Client: Which surface of the target does this binder cover?

Consultant: The target is an ASCH domain-containing protein from Geoglobus. The binder, a 69-residue minibinder, lays two helices across its strands and the neighboring loops and helices, a surface mixing charged and aromatic side chains. Every structure and outcome here is computed, not measured.

Client: The target sequence is: MKHLEFKGKYLQKLLSGEKRATIRKRVYVKPGELVYVHCGGNIVGRARIKDVREIGLDEIDEEVARKEGFESVEELVAELRGYYSDRDRLYLIEFDFEPFEKPLDPAEMYYENDDLIEIARKAVDSDVLSEEEKEVLRLFLKTGSIRKTAFRLGGLSRRGVVREALRKARKIVNEQK

The starting binder is: MSKEIREIKADYRQEIKARQEYVAQLKEQAKDEFEREEYQKTIQKLETNIKQLKAEMVQVVKEEIKKEQ

Predicted starting complex, target first:
Amino acid sequence: MKHLEFKGKYLQKLLSGEKRATIRKRVYVKPGELVYVHCGGNIVGRARIKDVREIGLDEIDEEVARKEGFESVEELVAELRGYYSDRDRLYLIEFDFEPFEKPLDPAEMYYENDDLIEIARKAVDSDVLSEEEKEVLRLFLKTGSIRKTAFRLGGLSRRGVVREALRKARKIVNEQK
Amino acid sequence: MSKEIREIKADYRQEIKARQEYVAQLKEQAKDEFEREEYQKTIQKLETNIKQLKAEMVQVVKEEIKKEQ
Repeated sequence: MKHLEFKGKYLQKLLSGEKRATIRKRVYVKPGELVYVHCGGNIVGRARIKDVREIGLDEIDEEVARKEGFESVEELVAELRGYYSDRDRLYLIEFDFEPFEKPLDPAEMYYENDDLIEIARKAVDSDVLSEEEKEVLRLFLKTGSIRKTAFRLGGLSRRGVVREALRKARKIVNEQK
Repeated sequence: MSKEIREIKADYRQEIKARQEYVAQLKEQAKDEFEREEYQKTIQKLETNIKQLKAEMVQVVKEEIKKEQ
């Protein structure tokens, strides 16, 4: 899963939904992708990328400023001109933000291609899971790490229990597609 | 090598690789972004954690080898 990084000062605007766009010079994301959102050094949720389009500083209007979470075009352009010029190719990335219940430390997060955090979140309340398996998934959602979850369950010998709970969660999510 | 040792190594290597890939993305983004200082803080945290994961893997594998012998 890919990543977007934000300064900590934008946290409340992300959480409120006021900030639902960002302007960047370099882009590694595409429409339809789900990405981790980092804010002030923590993973605060996911964003689903809605659109990516080229935009010049002279093309920024009130709608773009509002989506960026700025009070005015003038404030947004002033911020951007601190680092970019009219010759720079910039991209407007629009997204829907989905907050986590609690911020995660990026060093503690389990980064897999299949996004085990999202899988666990979707499956944790399923009637197919035992209460023990639900507890394992709830703990995994707190730690973001198979290793740390196993330690909290009594040690690294418990990794098999955590992996099996996550394997069942993946099956539940895949069968809902 | 035992199945348990292979699984231990695979789990650690997967987490290490994921963090290395994110560090590479952040280093590329940090070249051109005014938020460079924030990216560098996250890079340092991840690089420290990668070292910790590598050291932990070595220790856990040693303990598993002793149990199996």

Is the effect of binder Ile8 to Leu and Glu56 to Lys on affinity positive, negative or null?

Consultant: Negative, by prediction, so the starting design stays. Ile8, in the first helix, has no stable partner, and Glu56, in the second, only grazes target Leu156. The variant cannot be placed reliably, so contacts don't explain the loss.

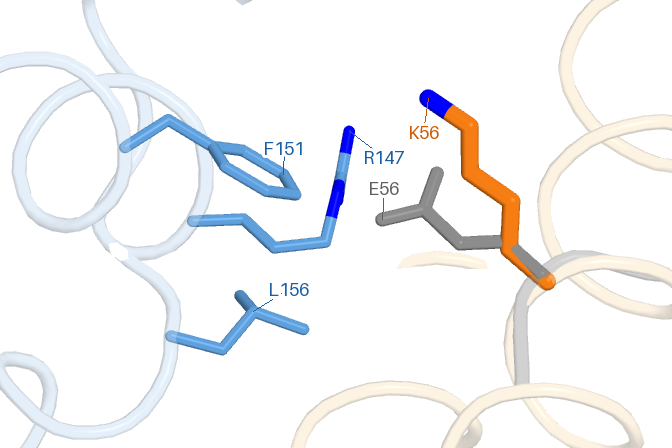
Binder Glu56 to Lys, overlaid on the earlier pose, with the old side chain gray, the new one orange, and target Arg147, Phe151 and Leu156 blue. Each close-up shows one of several predicted models, with close polar atoms joined by dashes; the text counts only contacts that most of the models share.

Client: Is binding worse or better with Gln14 to Trp and Glu56 to Tyr?

Consultant: It is predicted to be worse. The binder gives up the glutamine that hydrogen-bonds to target Glu112, and no dependable pose emerges. Either bulky ring could be responsible.

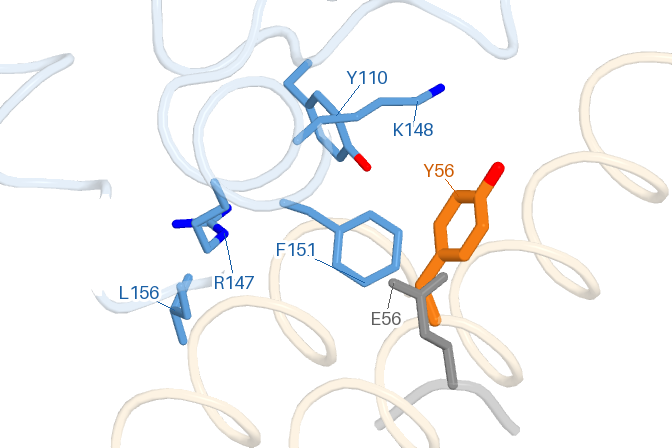
Binder Glu56 to Tyr, with target Arg147, Phe151 and Leu156.

Client: Is Ile8 to Met with Lys41 to Asp an upgrade?

Consultant: Yes, a predicted upgrade, and both carry forward. Met8 has no lasting contact here, but Asp41, in the second helix, rests against target Gly40, where lysine had no regular partner. The binder shifts: its Glu35 gains a salt bridge to target Arg26, while its Tyr22 leaves target His38. The benefit may come from this repositioning.

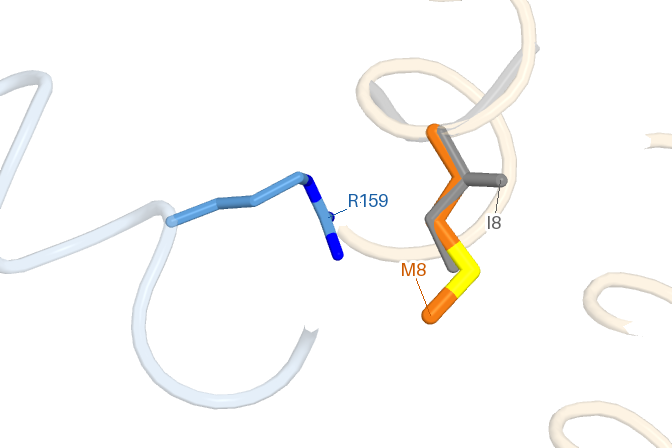
Binder Ile8 to Met, with target Arg159 and the old binder overlaid on the new pose.

Client: Is Tyr39 to Lys with Lys62 to Gln predicted to improve on the best design so far?

Consultant: Yes, an improvement, and both are kept. In the second helix, Lys39 lies against target Glu5 as tyrosine did, but adds a salt bridge, which plausibly outweighs its closeness to the positive target Arg24. Binder Glu35 now pairs with that arginine. Position 62 has no consistent contact before or after.

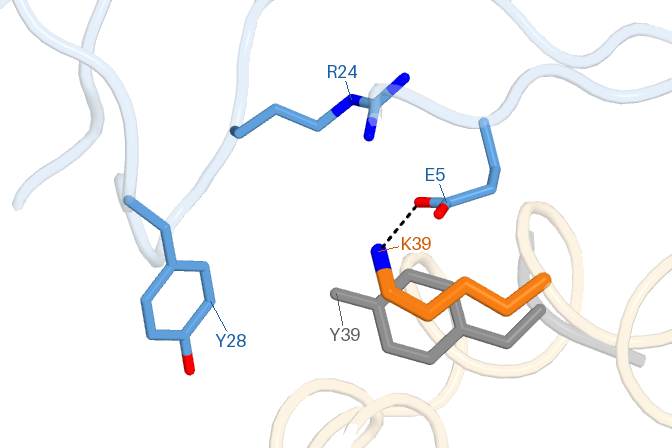
Binder Tyr39 to Lys, with target Glu5, Arg24 and Tyr28.

Client: Could Gln29 to Leu and Glu38 to Asn boost binding?

Consultant: Yes, they are expected to, and both are retained. Leu29 keeps the first helix against target Tyr28, offering that ring a more hydrophobic partner. Asn38 trades contacts with target Phe6, Lys7 and Arg24 for one with target Glu5, where a neutral side chain may sit more comfortably. The trial doesn't separate the two effects.

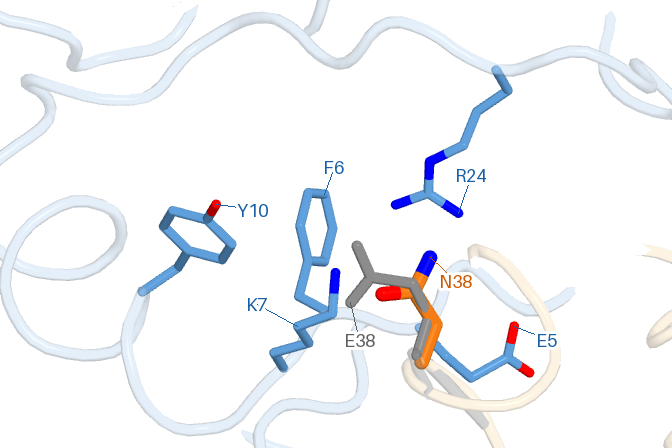
Binder Glu38 to Asn, with target Glu5, Phe6, Lys7 and Arg24.

Client: What effect do Glu4 to Tyr and Asp11 to Gln have on affinity?

Consultant: About null in the prediction, so neither is kept. Early in the first helix, Asp11's salt bridges to target Arg159 and Arg163 give way to Gln11 touching target Leu156. New bonds may compensate: Tyr4 reaches the backbone of target Gly154, and binder Glu15 pairs with target Arg159.

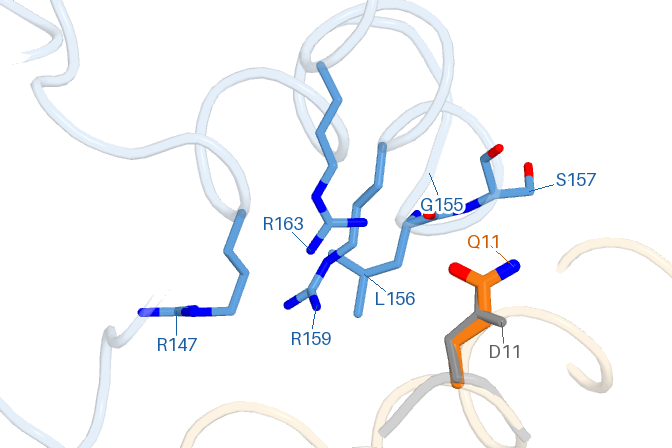
Binder Asp11 to Gln, with target Leu156, Arg159 and Arg163.

Client: Is binding worse or better with Leu29 to Tyr and Lys39 to Ile?

Consultant: Worse, as modelled. Tyr29 still meets target Tyr28, and Ile39 still meets target Glu5, but isoleucine cannot form a salt bridge. Losing that charge pair is a likely cause, despite new hydrogen bonds nearby.

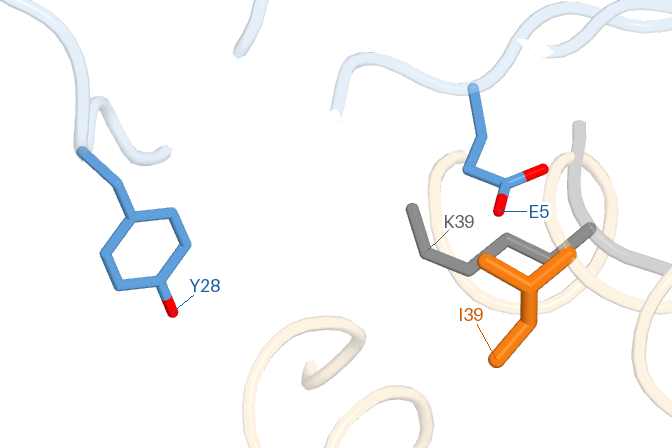
Binder Lys39 to Ile, with target Glu5 and Tyr28.

Client: Is Glu4 to Gly with Tyr22 to Leu an upgrade?

Consultant: No, a large predicted downgrade, with no reliable pose. Glu4 only brushes target Arg159, whereas Tyr22, in the first helix, hydrogen-bonds to target His3 and His38 and leans on target Tyr111. Leucine's side chain cannot make those bonds, and glycine tends to loosen helices, so both may contribute.

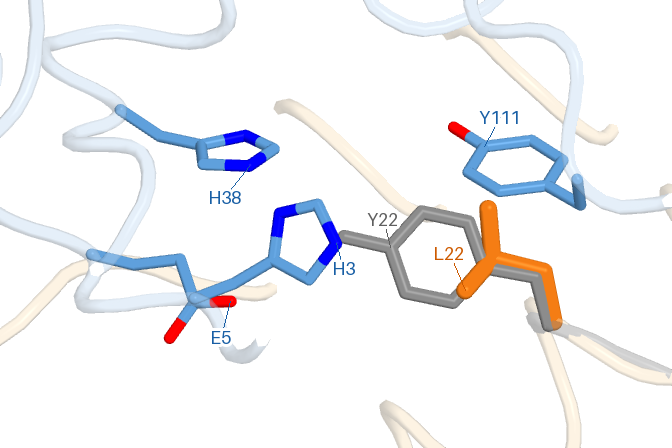
Binder Tyr22 to Leu, overlaid on the earlier pose, with target His3, His38 and Tyr111.

Client: Is Asp11 to Glu with Lys31 to Gln predicted to be an improvement?

Consultant: No, roughly equal, so neither is adopted. The longer acid keeps the salt bridge to target Arg159 but loses the one to target Arg163. In the binder's loop, Gln31 lies against target Arg26 as lysine did. Similar chemistry probably accounts for the similar result.

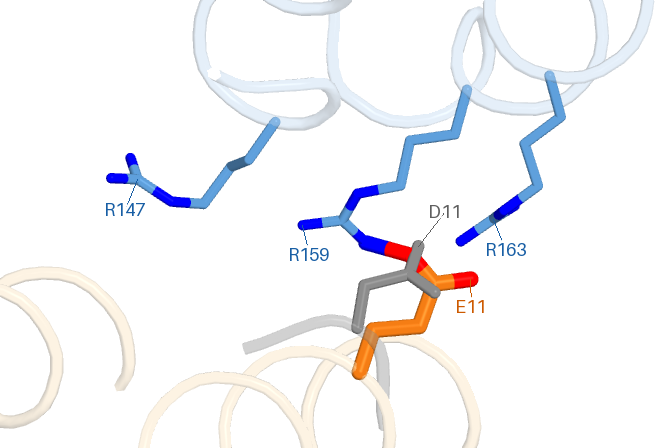
Binder Asp11 to Glu, with target Arg147, Arg159 and Arg163.

Client: Could Gln14 to Tyr, Phe34 to Tyr and Asn49 to Ala strengthen binding?

Consultant: Yes, stronger binding is predicted, and all three join the best design so far. Tyr14 turns a glancing contact with target Glu112 into a hydrogen bond. Tyr34, early in the second helix, keeps target Arg24, Tyr83 and Tyr84 as neighbors and adds target Lys7, a mixed patch that may suit a polar ring. Ala49 eases off target Ala107, while binder Arg19 gains a salt bridge to target Glu108. No single substitution can take the credit.

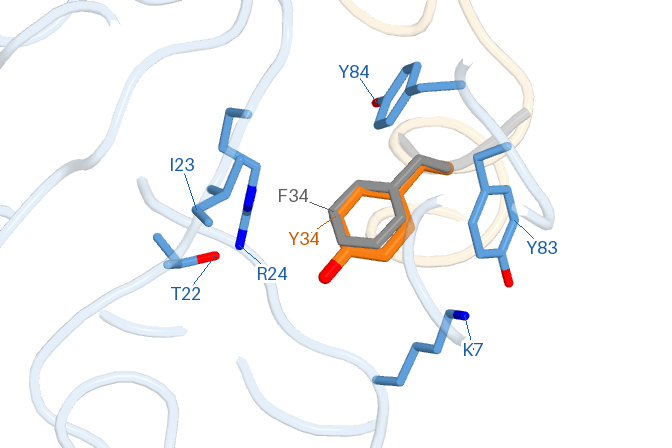
Binder Phe34 to Tyr, with target Lys7, Arg24, Tyr83 and Tyr84.

Client: Is the effect of Tyr22 to Arg, Leu26 to Phe and Glu28 to Phe positive, negative or null?

Consultant: Roughly null for computed affinity, and none is kept. Position 22 makes only faint contacts before and after, and position 28 has no steady ones. Phe26 settles against target His3, Glu5 and His38, which may offset the salt bridges that binder Glu4 and Asp11 lose with target Arg159.

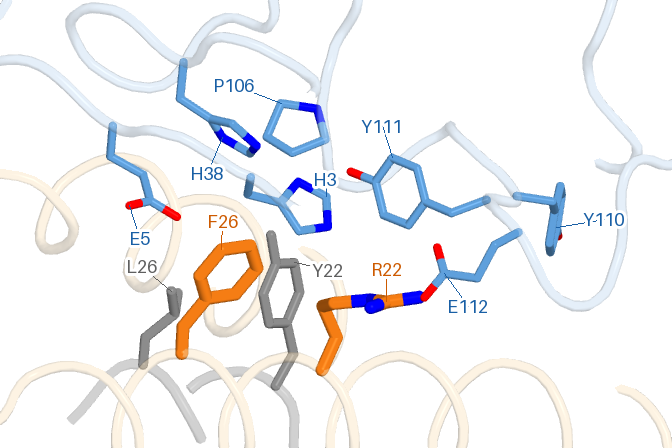
Binder Tyr22 to Arg and Leu26 to Phe, with target His3, Glu5, His38 and Tyr111.

Client: Is binding worse or better with Glu15 to Leu and Tyr22 to Asn?

Consultant: Far worse, by prediction. In the first helix, Leu15 touches target Tyr110 but forfeits the glutamate's salt bridge to target Arg147. Asn22 hydrogen-bonds to target His3 and Tyr111, which apparently cannot make up for the lost charge, the lost ring, or both.

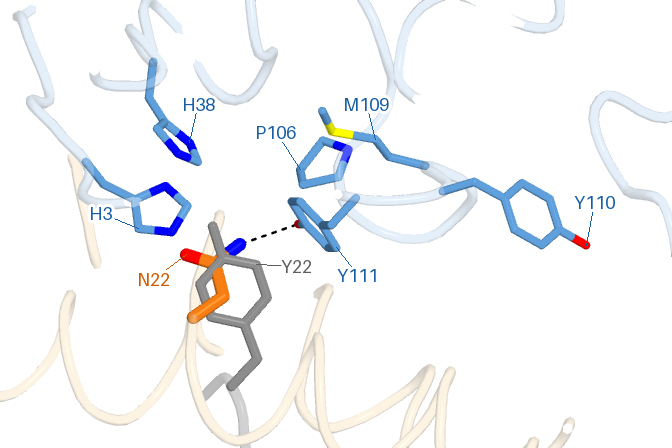
Binder Tyr22 to Asn, with target His3, His38 and Tyr111.

Client: Is Glu15 to Gln with Asn38 to Leu an upgrade?

Consultant: No, it is modelled as a steep downgrade. Gln15 bonds to target Tyr111 instead of target Arg147. Leu38 spreads over target Glu5, Phe6, Lys7 and Arg24, a mostly charged setting for a hydrophobic side chain, and binder Met8 and Tyr12 leave target Leu156. Removing Glu15 again accompanies a large loss, suggesting that its charge matters.

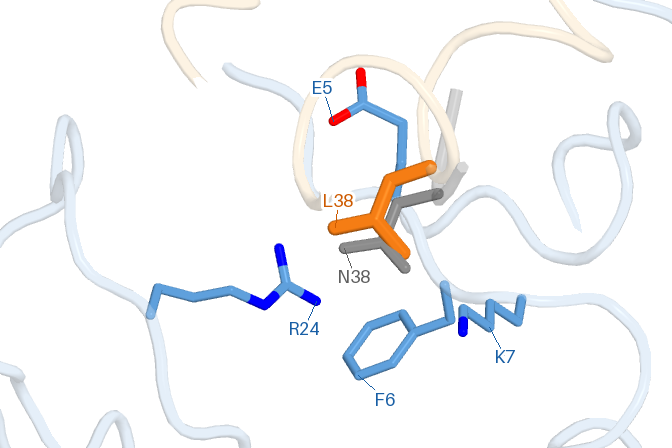
Binder Asn38 to Leu, with target Glu5, Phe6, Lys7 and Arg24.

Client: Is Glu35 to Asp with Asp41 to Met predicted to improve on the best design so far?

Consultant: No, a long step backward, leaving the pose uncertain. Beforehand, Glu35 pairs with target Arg24 and Asp41 sits against target Gly40. A shorter acid may not reach the arginine, or methionine may crowd the glycine's loop, but both ideas are conjecture.

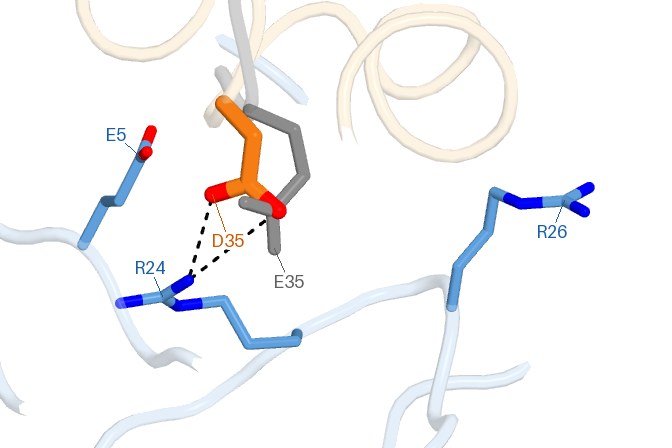
Binder Glu35 to Asp, with target Glu5, Arg24 and Arg26.

Client: Could Ala18 to Glu and Leu26 to Val boost binding?

Consultant: No, they are expected to reduce it sharply. Ala18 fits against target Tyr110, whereas Glu18 meets target Tyr111 in a shifted pose that costs binder Glu4 and Asp11 their salt bridges to target Arg159. Position 26 skims target Glu5 either way. Glutamate may be too large here, though valine is also a poorer helix former than leucine.

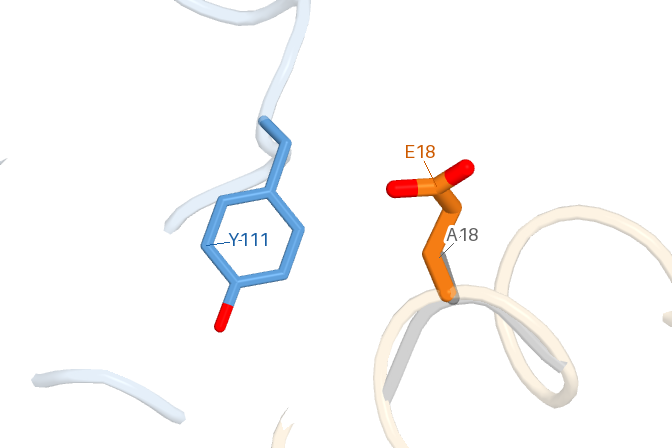
Binder Ala18 to Glu, with target Tyr111 and the old binder overlaid on the new pose.

Client: What is the effect of Tyr22 to Gln and Lys39 to Tyr on affinity?

Consultant: Strongly negative, as predicted. Gln22 rests on target Tyr111, and Tyr39 contacts target His3, Glu5 and His38, but lysine's salt bridge is gone. The binder also moves, and its Glu4 and Arg19 lose salt bridges. This fits a preference for positive charge at position 39, although Gln22 may share the blame.

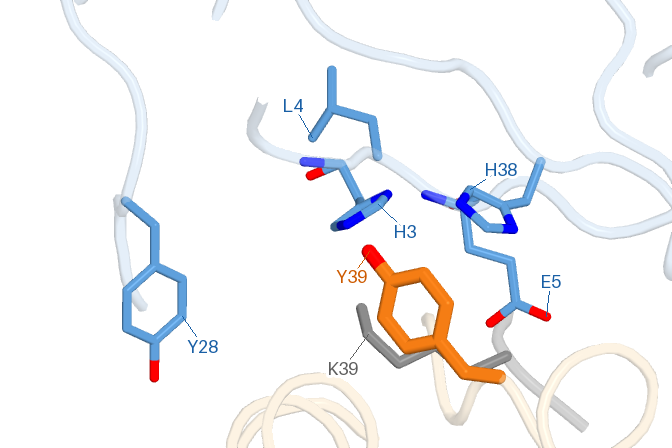
Binder Lys39 to Tyr, with target His3, Glu5 and His38.

Client: Which design is best overall?

Consultant: The one combining Ile8 to Met, Gln14 to Tyr, Gln29 to Leu, Phe34 to Tyr, Glu38 to Asn, Tyr39 to Lys, Lys41 to Asp, Asn49 to Ala and Lys62 to Gln. It is predicted to bind far better than the start, with a confidently modelled interface.

Its sequence is: MSKEIREMKADYRYEIKARQEYVAQLKELAKDEYERENKQDTIQKLETAIKQLKAEMVQVVQEEIKKEQ

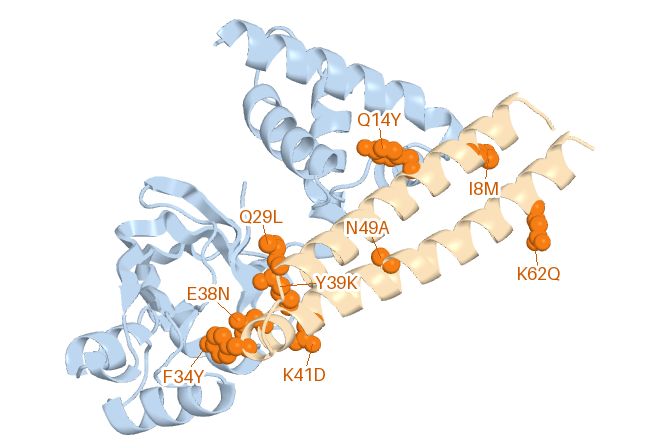
The final complex, with the target pale blue, the binder pale orange and side chains that differ from the start as orange spheres.

Client: What does this target want from a binder?

Consultant: The predictions favor matched charges along both helices, though substitutions come in groups, so each preference is an inference. On the binder's first helix, they favor an acid at 15 for target Arg147, a small residue at 18 against target Tyr110, and hydrophobic side chains at 8 and 12 for target Leu156 and at 29 for target Tyr28. Tyrosine at 14 supplies a hydrogen bond to target Glu112. The acids at 4 and 11 face target Arg159 but appear replaceable.

On the second helix, they favor tyrosine at 34 beside target Tyr83 and Tyr84, glutamate at 35 for target Arg24, asparagine at 38 and lysine at 39 for target Glu5, and aspartate at 41 by target Gly40.

They argue against neutralizing binder position 15 or 39, putting a large acid at 18, or shortening 35 while enlarging 41. Replacing binder Tyr22 is also risky: predicted binding holds level only in the variant with arginine there and phenylalanines at 26 and 28.